# A nanobody against an ERAP1-like domain, mutation by mutation

The target was the ERAP1-like C-terminal domain-containing protein of Halocaridina rubra, possibly just one domain of it.

Target sequence: MNVYTSQRYMLDLIIPLYESTASQESYDNVQQQQLNTLATAWACGLGYDDCIEMAVNLYAKWMKDPDDISIINPNIKKTVYCTAIAEGGGKDWEFAWSKYLEAESSFERGKLLEAMGCTRNTEILHRYLEKAFTKGSRIKQMDALVVFYSVAKNVVGRDVAWNFLRQNGRSIYEQ

Starting nanobody: QVQLVESGGGLVQPGRSLRLSCAASGYTFSGFRAAWYRQAPGKQRELVASITKSGRTNYADSVKGRFTISRDNGKNTVYLQMNSLKPEDTAVYYCNVGYYLYWGQGTQVTVSS

Predicted complex (target, then binder):
Amino acid sequence: MNVYTSQRYMLDLIIPLYESTASQESYDNVQQQQLNTLATAWACGLGYDDCIEMAVNLYAKWMKDPDDISIINPNIKKTVYCTAIAEGGGKDWEFAWSKYLEAESSFERGKLLEAMGCTRNTEILHRYLEKAFTKGSRIKQMDALVVFYSVAKNVVGRDVAWNFLRQNGRSIYEQ
Amino acid sequence: QVQLVESGGGLVQPGRSLRLSCAASGYTFSGFRAAWYRQAPGKQRELVASITKSGRTNYADSVKGRFTISRDNGKNTVYLQMNSLKPEDTAVYYCNVGYYLYWGQGTQVTVSS
């Protein structure tokens, strides 16, 4: 089975599942919530417009009311953060950074840390890697590899991460 | 079976315009975000412009006000109108649908006096 056949099969499965689970205001069981989580991650990750618009709109609402923790359902937070930052600009990234600095939960910090690597702005990605590998930074030393991986898997971040490793590899190794 | 074919690239003088087209075979274009990326020799690939099904657009700061992305869902085609071209716009331009799903082969744009 070639990659194009598999991609088409995934689309034919994921899009109806996303549409079915995304319309529910509440879930009767954990399995339905987990299906929505999976379908939302795949639909947004594949660039499905309805999913992208949902994520961008929720993130924009959150930026307008930063203290309202109910705006984004917990099970889709990771996907919403990444998708909105991927579609957004410097303001969207800086908001995530401010929320990372405020976050008290290690789970929330982790979601934000990964999501900040989703930006399509390569200048921001480079600065993000510098933040992660600078001593005394607000990013814990153990989390620097999460930042690196998040940047490296980004379509525009692969070369950014590679060049950073080449320029700073000795310093990274000694840490 | 889905293919993206770019056209409209070429050699032009600074200040001139080009219009890139990206035609998709199949139906995936209408439900998915489309974008143009570019990559100059020795440089990283960068997002130039993106457009959603509803018409929401984003532009790189370096092209804002000069480039316009549009789509025709009936023709399964996305366009990039590139005005006031500068030598720094020289790159291979790639059409993209669905983030990582479909990529074109690229079309060369060269801006030189």

All structures and binding effects here were predicted, and nothing was measured at the bench. Numbering runs sequentially along each chain, without an antibody scheme.

The nanobody sat across several helices and their connecting loops. In CDR1, Gly31 and Arg33 made backbone hydrogen bonds with target Asp49 and Gly47, respectively. CDR2 faced acidic target residues, CDR3 reached from target Leu11 to Val155, and framework Tyr37 and Trp103 also leaned on that valine. This design was the first baseline, the best so far, on which each trial built.

## Trial 1: Positions 32, 56 and 99

The nanobody received tyrosine in place of Phe32, leucine in place of Arg56 and histidine in place of Tyr99. Phe32 had rested against target Leu11 and Leu46, Arg56 had paired with target Glu53, and Tyr99 had hydrogen-bonded to target Glu87. Predicted binding was greatly diminished. No reliable pose emerged, so the cause could not be traced.

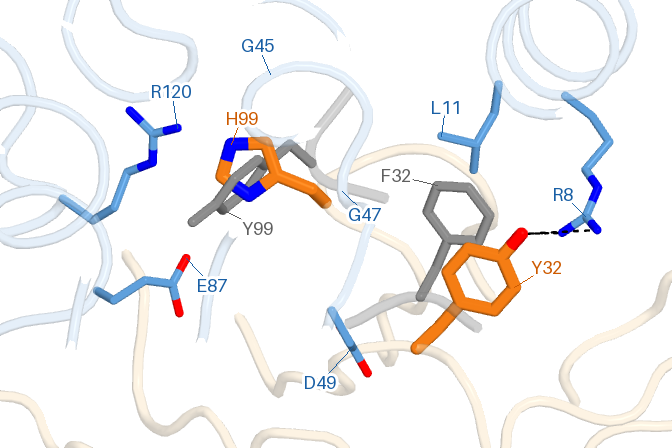
Histidine in place of Tyr99 and tyrosine in place of Phe32, old side chains gray and new orange, with target residues including Leu11 and Glu87 in blue. Only one of the repeated predictions is pictured each time, with dashes for its possible hydrogen bonds; the discussion ignores those that don't recur across predictions.

## Trial 2: Positions 33, 53 and 101

Next came serine in place of Arg33, histidine in place of Lys53 and glutamine in place of Leu101. The basic residues had formed salt bridges with target Glu87 and Asp50, respectively, and the leucine had touched target Gln7 and Leu11. This was likely a far poorer binder than the baseline. Its placement was uncertain; losing charge pairing and hydrophobic contact together may have been too much.

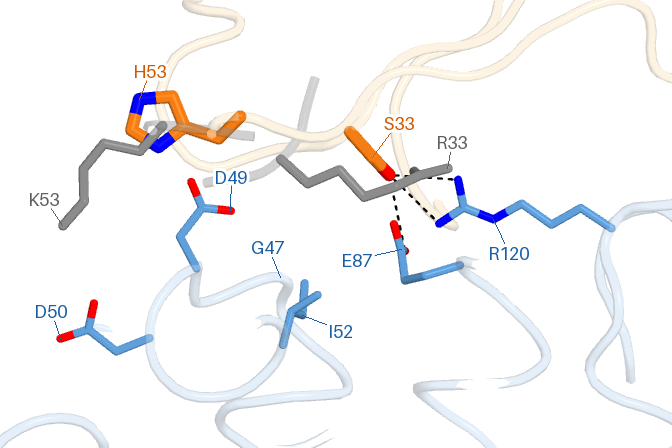
Serine in place of Arg33 and histidine in place of Lys53, with target Asp49, Asp50 and Glu87.

## Trial 3: Positions 54 and 100

Asparagine went in place of both Ser54, which grazed target Glu53, and Tyr100, which hydrogen-bonded to the backbone of target Lys153 and Val155. On this prediction, the pair would make binding much stronger, and it became the baseline. Asn54 still only grazed Glu53, while Asn100 lost the hydrogen bonds but stayed against Val155. Tyr99 gained a backbone bond to target Leu46, perhaps as CDR3 resettled, though that hardly explained so large a gain.

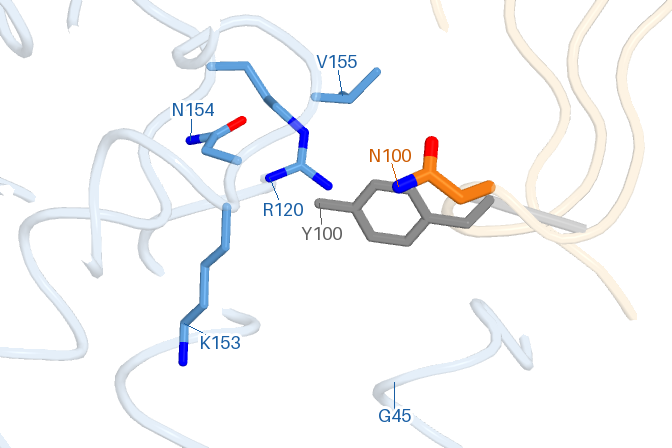
Asparagine in place of Tyr100, with target Lys153, Asn154 and Val155.

## Trial 4: Positions 50 and 99

This trial examined glycine in place of Ser50, which brushed target Glu87, and tryptophan in place of Tyr99, which lay against target Cys44, Gly45, Gly47 and Ile52. Modelled binding fell sharply, with no dependable pose. The larger ring may have fitted badly, and it lacked the hydroxyl offered to Glu87, but the glycine could also have contributed.

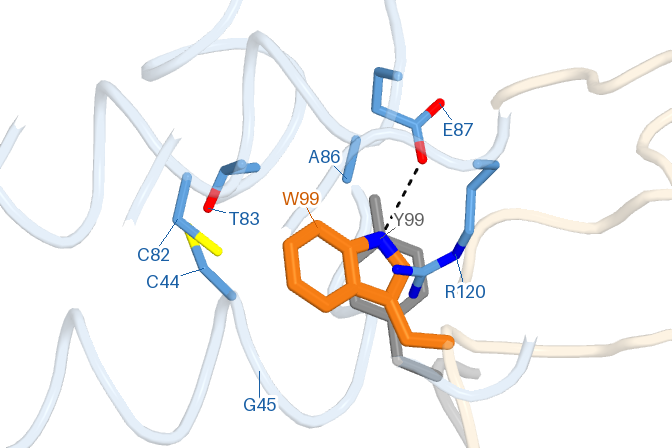
Tryptophan in place of Tyr99, with target Cys44, Gly45, Glu87 and Arg120.

## Trial 5: Position 32

The only mutation was leucine in place of Phe32, whose ring contacted target Leu11 and the stretch from Leu46 to Tyr48. The variant was likely on par with the baseline and was not kept. Leu32 retained only the Leu11 contact, suggesting that a smaller hydrophobic side chain could suffice.

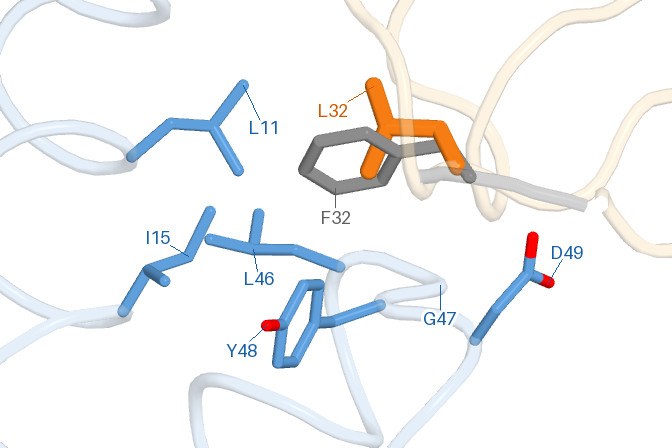
Leucine in place of Phe32, with target Leu11, Leu46 and Tyr48.

## Trial 6: Positions 34 and 54

The mutations were methionine in place of Ala34, which had no consistent target contact, and serine in place of Asn54, at the fringe of target Glu53. Together they were predicted to weaken binding. Neither formed a new contact, but Arg33 stopped packing against target Glu87. Methionine may have disturbed its neighbor, or asparagine mattered more than its contacts implied.

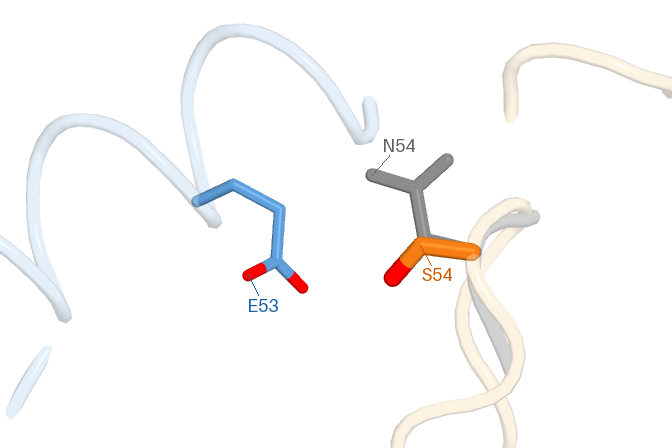
Serine in place of Asn54, with target Glu53.

## Trial 7: Position 33

Here glutamine was examined in place of Arg33, which lay against target Ile52 and formed a salt bridge with target Glu87. Predicted binding was enhanced, and the mutation joined the baseline. Gln33 kept the backbone bonds and hydrogen-bonded to both Glu87 and target Arg120, while framework Tyr37 also bonded to Arg120. A neutral amide, able to donate and accept, probably suited this mixed-charge spot better than a positive side chain.

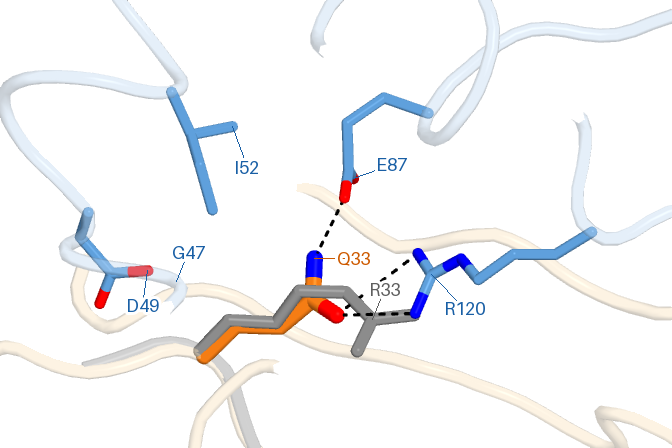
Glutamine in place of Arg33, with target Ile52, Glu87 and Arg120.

## Trial 8: Positions 56, 99 and 101

This variant had histidine in place of Arg56, aspartate in place of Tyr99 and methionine in place of Leu101. Arg56 had paired with target Glu53 and Glu87, Tyr99 had bonded to Glu87, and Leu101 had touched target Leu11. It was likely a much poorer binder and had no convincing pose. A carboxylate near Glu87 was one plausible liability.

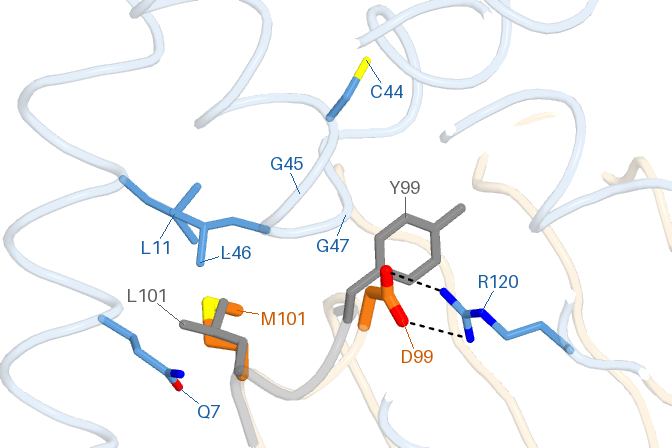
Aspartate in place of Tyr99 and methionine in place of Leu101, with target Leu11, Leu46 and Gly47.

## Trial 9: Position 98

Tyrosine went in place of Gly98, which skimmed target Leu46 and Gly47. On this prediction, binding would be far weaker. The ring reached target Leu11, but Tyr99 lost its contact with target Cys44 and its backbone bond to Leu46. Glycine's small size or backbone freedom probably let CDR3 sit close.

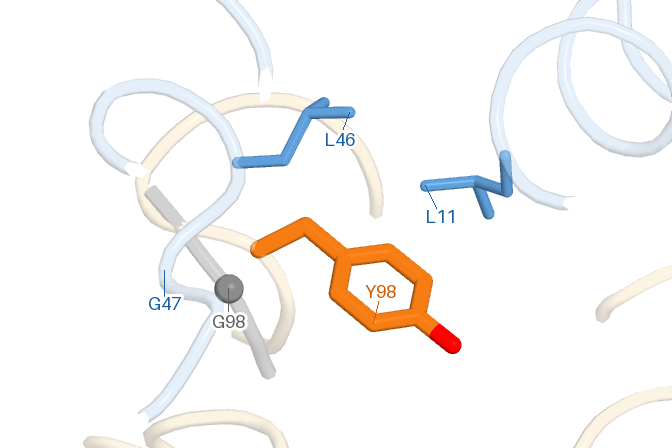
Tyrosine in place of Gly98, with target Leu11, Leu46 and Gly47.

## Trial 10: Positions 53, 56 and 99

This trial examined arginine in place of Lys53, tryptophan in place of Arg56 and lysine in place of Tyr99. The old residues had engaged target Asp50, Glu53 and Glu87, respectively. Computed binding dropped steeply. With no trustworthy pose, the loss could not be assigned to one mutation.

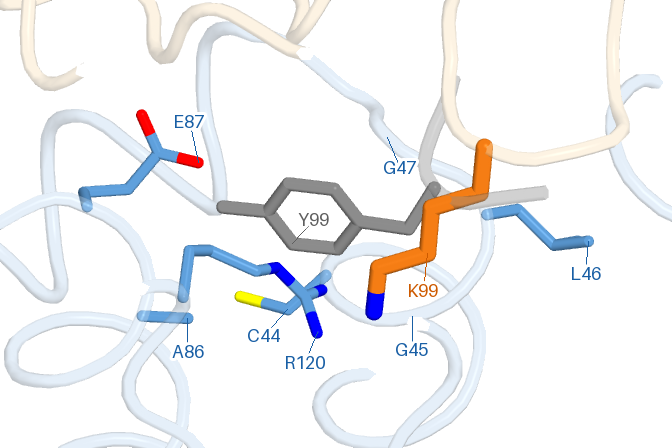
Lysine in place of Tyr99, with target Gly47, Glu87 and Arg120.

## Trial 11: Positions 58 and 99

The nanobody took histidine in place of Asn58, which bonded to the backbone of target Glu87, and arginine in place of Tyr99, which lay along target Cys44 to Gly47. It was likely a far poorer binder than the baseline. His58 lost the bond. Arg99 paired with Glu87 but shed most of the tyrosine's packing and approached target Arg120, so repulsion may have offset the salt bridge.

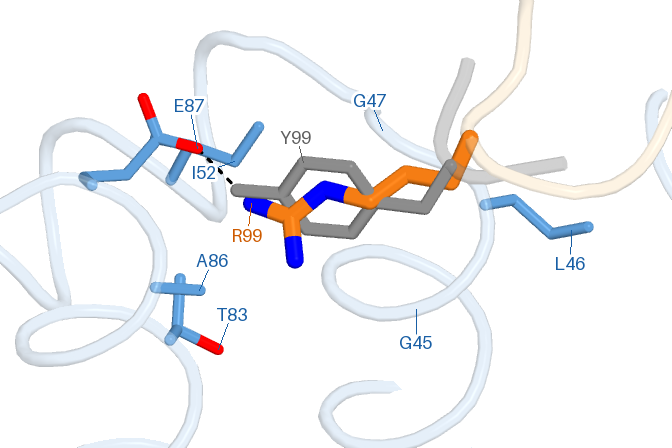
Arginine in place of Tyr99, with target Gly47, Ile52 and Glu87.

## Trial 12: Positions 99 and 100

The mutations were asparagine in place of Tyr99, which reached target Ile52 and Glu87, and valine in place of Asn100, which touched target Val155. They were predicted to make binding much weaker. Val100 kept its contact, whereas Asn99 touched only target Gly45 and Leu46, apparently too short to span the site.

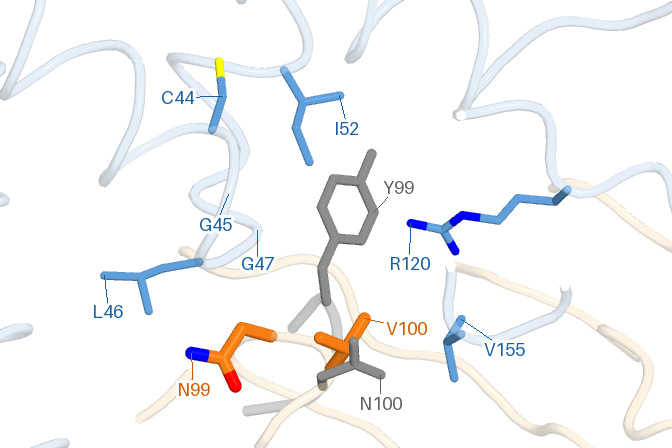
Asparagine in place of Tyr99 and valine in place of Asn100, with target Gly45, Leu46 and Val155.

## Trial 13: Positions 52 and 102

Here tyrosine stood in place of Thr52, which touched target Asp49, and methionine in place of Tyr102, which brushed target Gln7 and Leu11. Modelled binding was diminished. Met102 met target Tyr4, and Tyr52 reached target Ile52 and Glu87. Gln33, however, lost its contacts with those two and with target Arg120, suggesting that the new ring had displaced it.

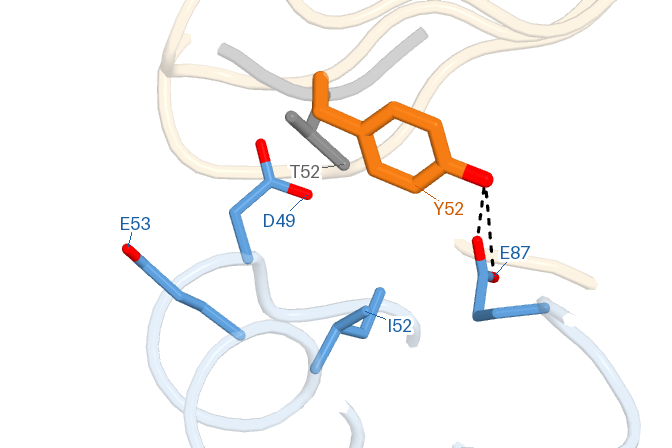
Tyrosine in place of Thr52, with target Asp49, Ile52 and Glu87.

## Trial 14: Position 27

Methionine went in place of Tyr27, which rested on target Arg8. The result was likely level with the baseline, which stayed unchanged. Met27 kept that contact, so a ring seemed unnecessary. Tyr99 lost its backbone bond to target Leu46 without evident cost.

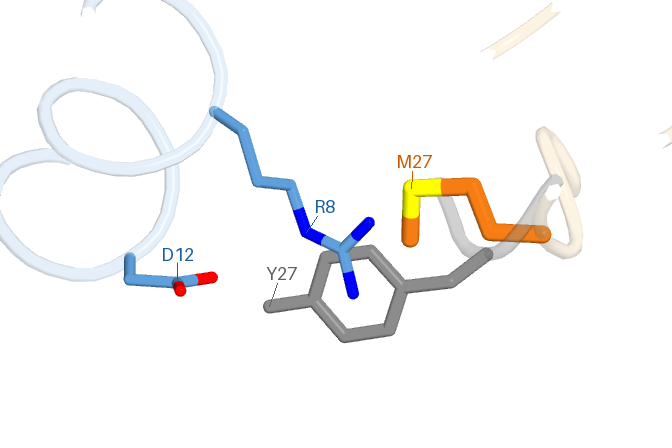
Methionine in place of Tyr27, with target Arg8 and Asp12.

## Trial 15: Positions 28, 56 and 100

This trial combined serine in place of Thr28, leucine in place of Arg56 and tyrosine in place of Asn100. Thr28 had no stable contact, Arg56 paired with target Glu53 and Glu87, and Asn100 touched target Val155. On this prediction, binding would be stronger, and all three entered the baseline.

Ser28 stayed clear of the target, Leu56 packed against target Val56, and Tyr100 recovered its bonds to the backbone of target Lys153 and Val155. Thr52 also bonded to Glu53. These gains may have outweighed the lost salt bridges, though no mutation could be credited alone. The return of Tyr100 cautioned against crediting trial 3 to its removal.

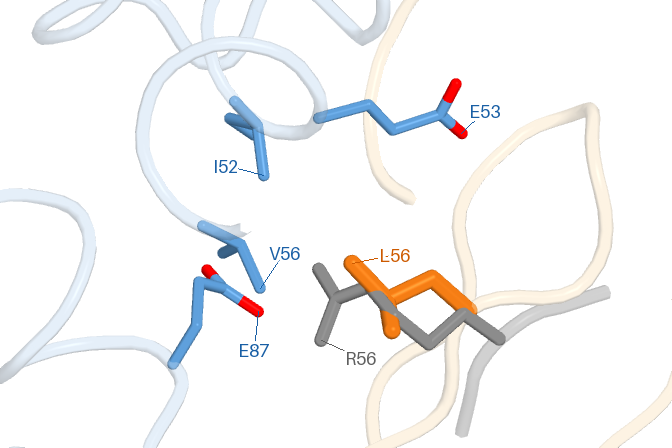
Leucine in place of Arg56, with target Glu53, Val56 and Glu87.

## Trial 16: Positions 50 and 53

Threonine was examined in place of Ser50, now hydrogen-bonded to target Arg120, with glycine in place of Lys53, the partner of target Asp50. Predicted binding declined. Thr50 only grazed Arg120, and Gly53 kept just its backbone bond to target Asp49. Either lost polar interaction could have been responsible.

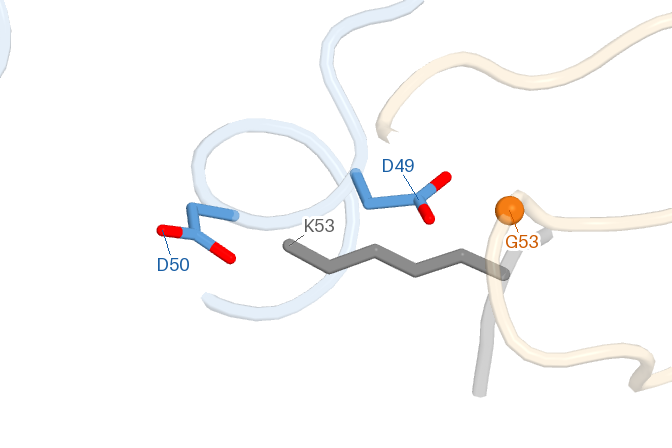
Glycine in place of Lys53, with target Asp49 and Asp50.

## Trial 17: Positions 27, 53 and 100

The nanobody received glutamate in place of Tyr27, histidine in place of Lys53 and valine in place of Tyr100, which had contacted target Arg8, Asp50 and Val155, respectively. It was likely a much poorer binder. Glu27 formed a salt bridge with Arg8, but His53 made none with Asp50, Val100 left Val155, and framework Arg71 lost its pairing with target Asp49. One peripheral ion pair apparently could not repay those losses.

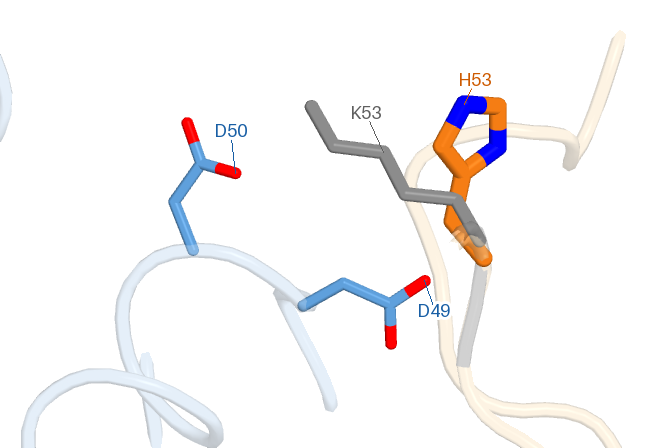
Histidine in place of Lys53, with target Asp49 and Asp50.

## What the predictions favor

The best design came from trial 15 and was predicted to bind far better than the start, with a confidently modelled interface. It differed from the start at Ser28, Gln33, Asn54 and Leu56.

Final nanobody: QVQLVESGGGLVQPGRSLRLSCAASGYSFSGFQAAWYRQAPGKQRELVASITKNGLTNYADSVKGRFTISRDNGKNTVYLQMNSLKPEDTAVYYCNVGYYLYWGQGTQVTVSS

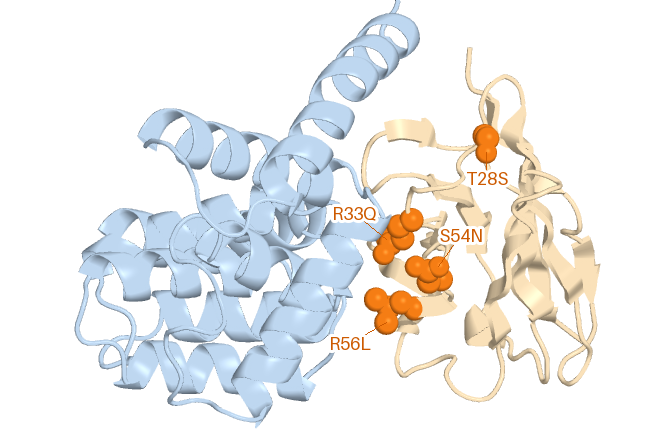
The final complex, target pale blue and nanobody pale orange, with side chains that differ from the start as orange spheres.

The predictions favored a nanobody whose CDR1 backbone bonded to target Gly47 and Asp49, with glycine at position 98 and tyrosine at 99. Every variant that replaced Tyr99 fared far worse, although each carried other mutations. Between target Glu87 and Arg120, neutral hydrogen-bonding groups were preferred, most clearly Gln33, supported by Tyr37 and Ser50.

Positive charge appeared to belong at Lys53 and Arg71, facing target Asp50 and Asp49, whereas position 56 accepted leucine against target Val56. Hydrophobic side chains at nanobody positions 32 and 101 covered target Leu11, and Tyr37, Tyr100 and Trp103 covered target Val155, although asparagine also served at 100. The predictions argued against bulk at position 98 and probably 52, and against trading established packing and hydrogen bonds for a new salt bridge.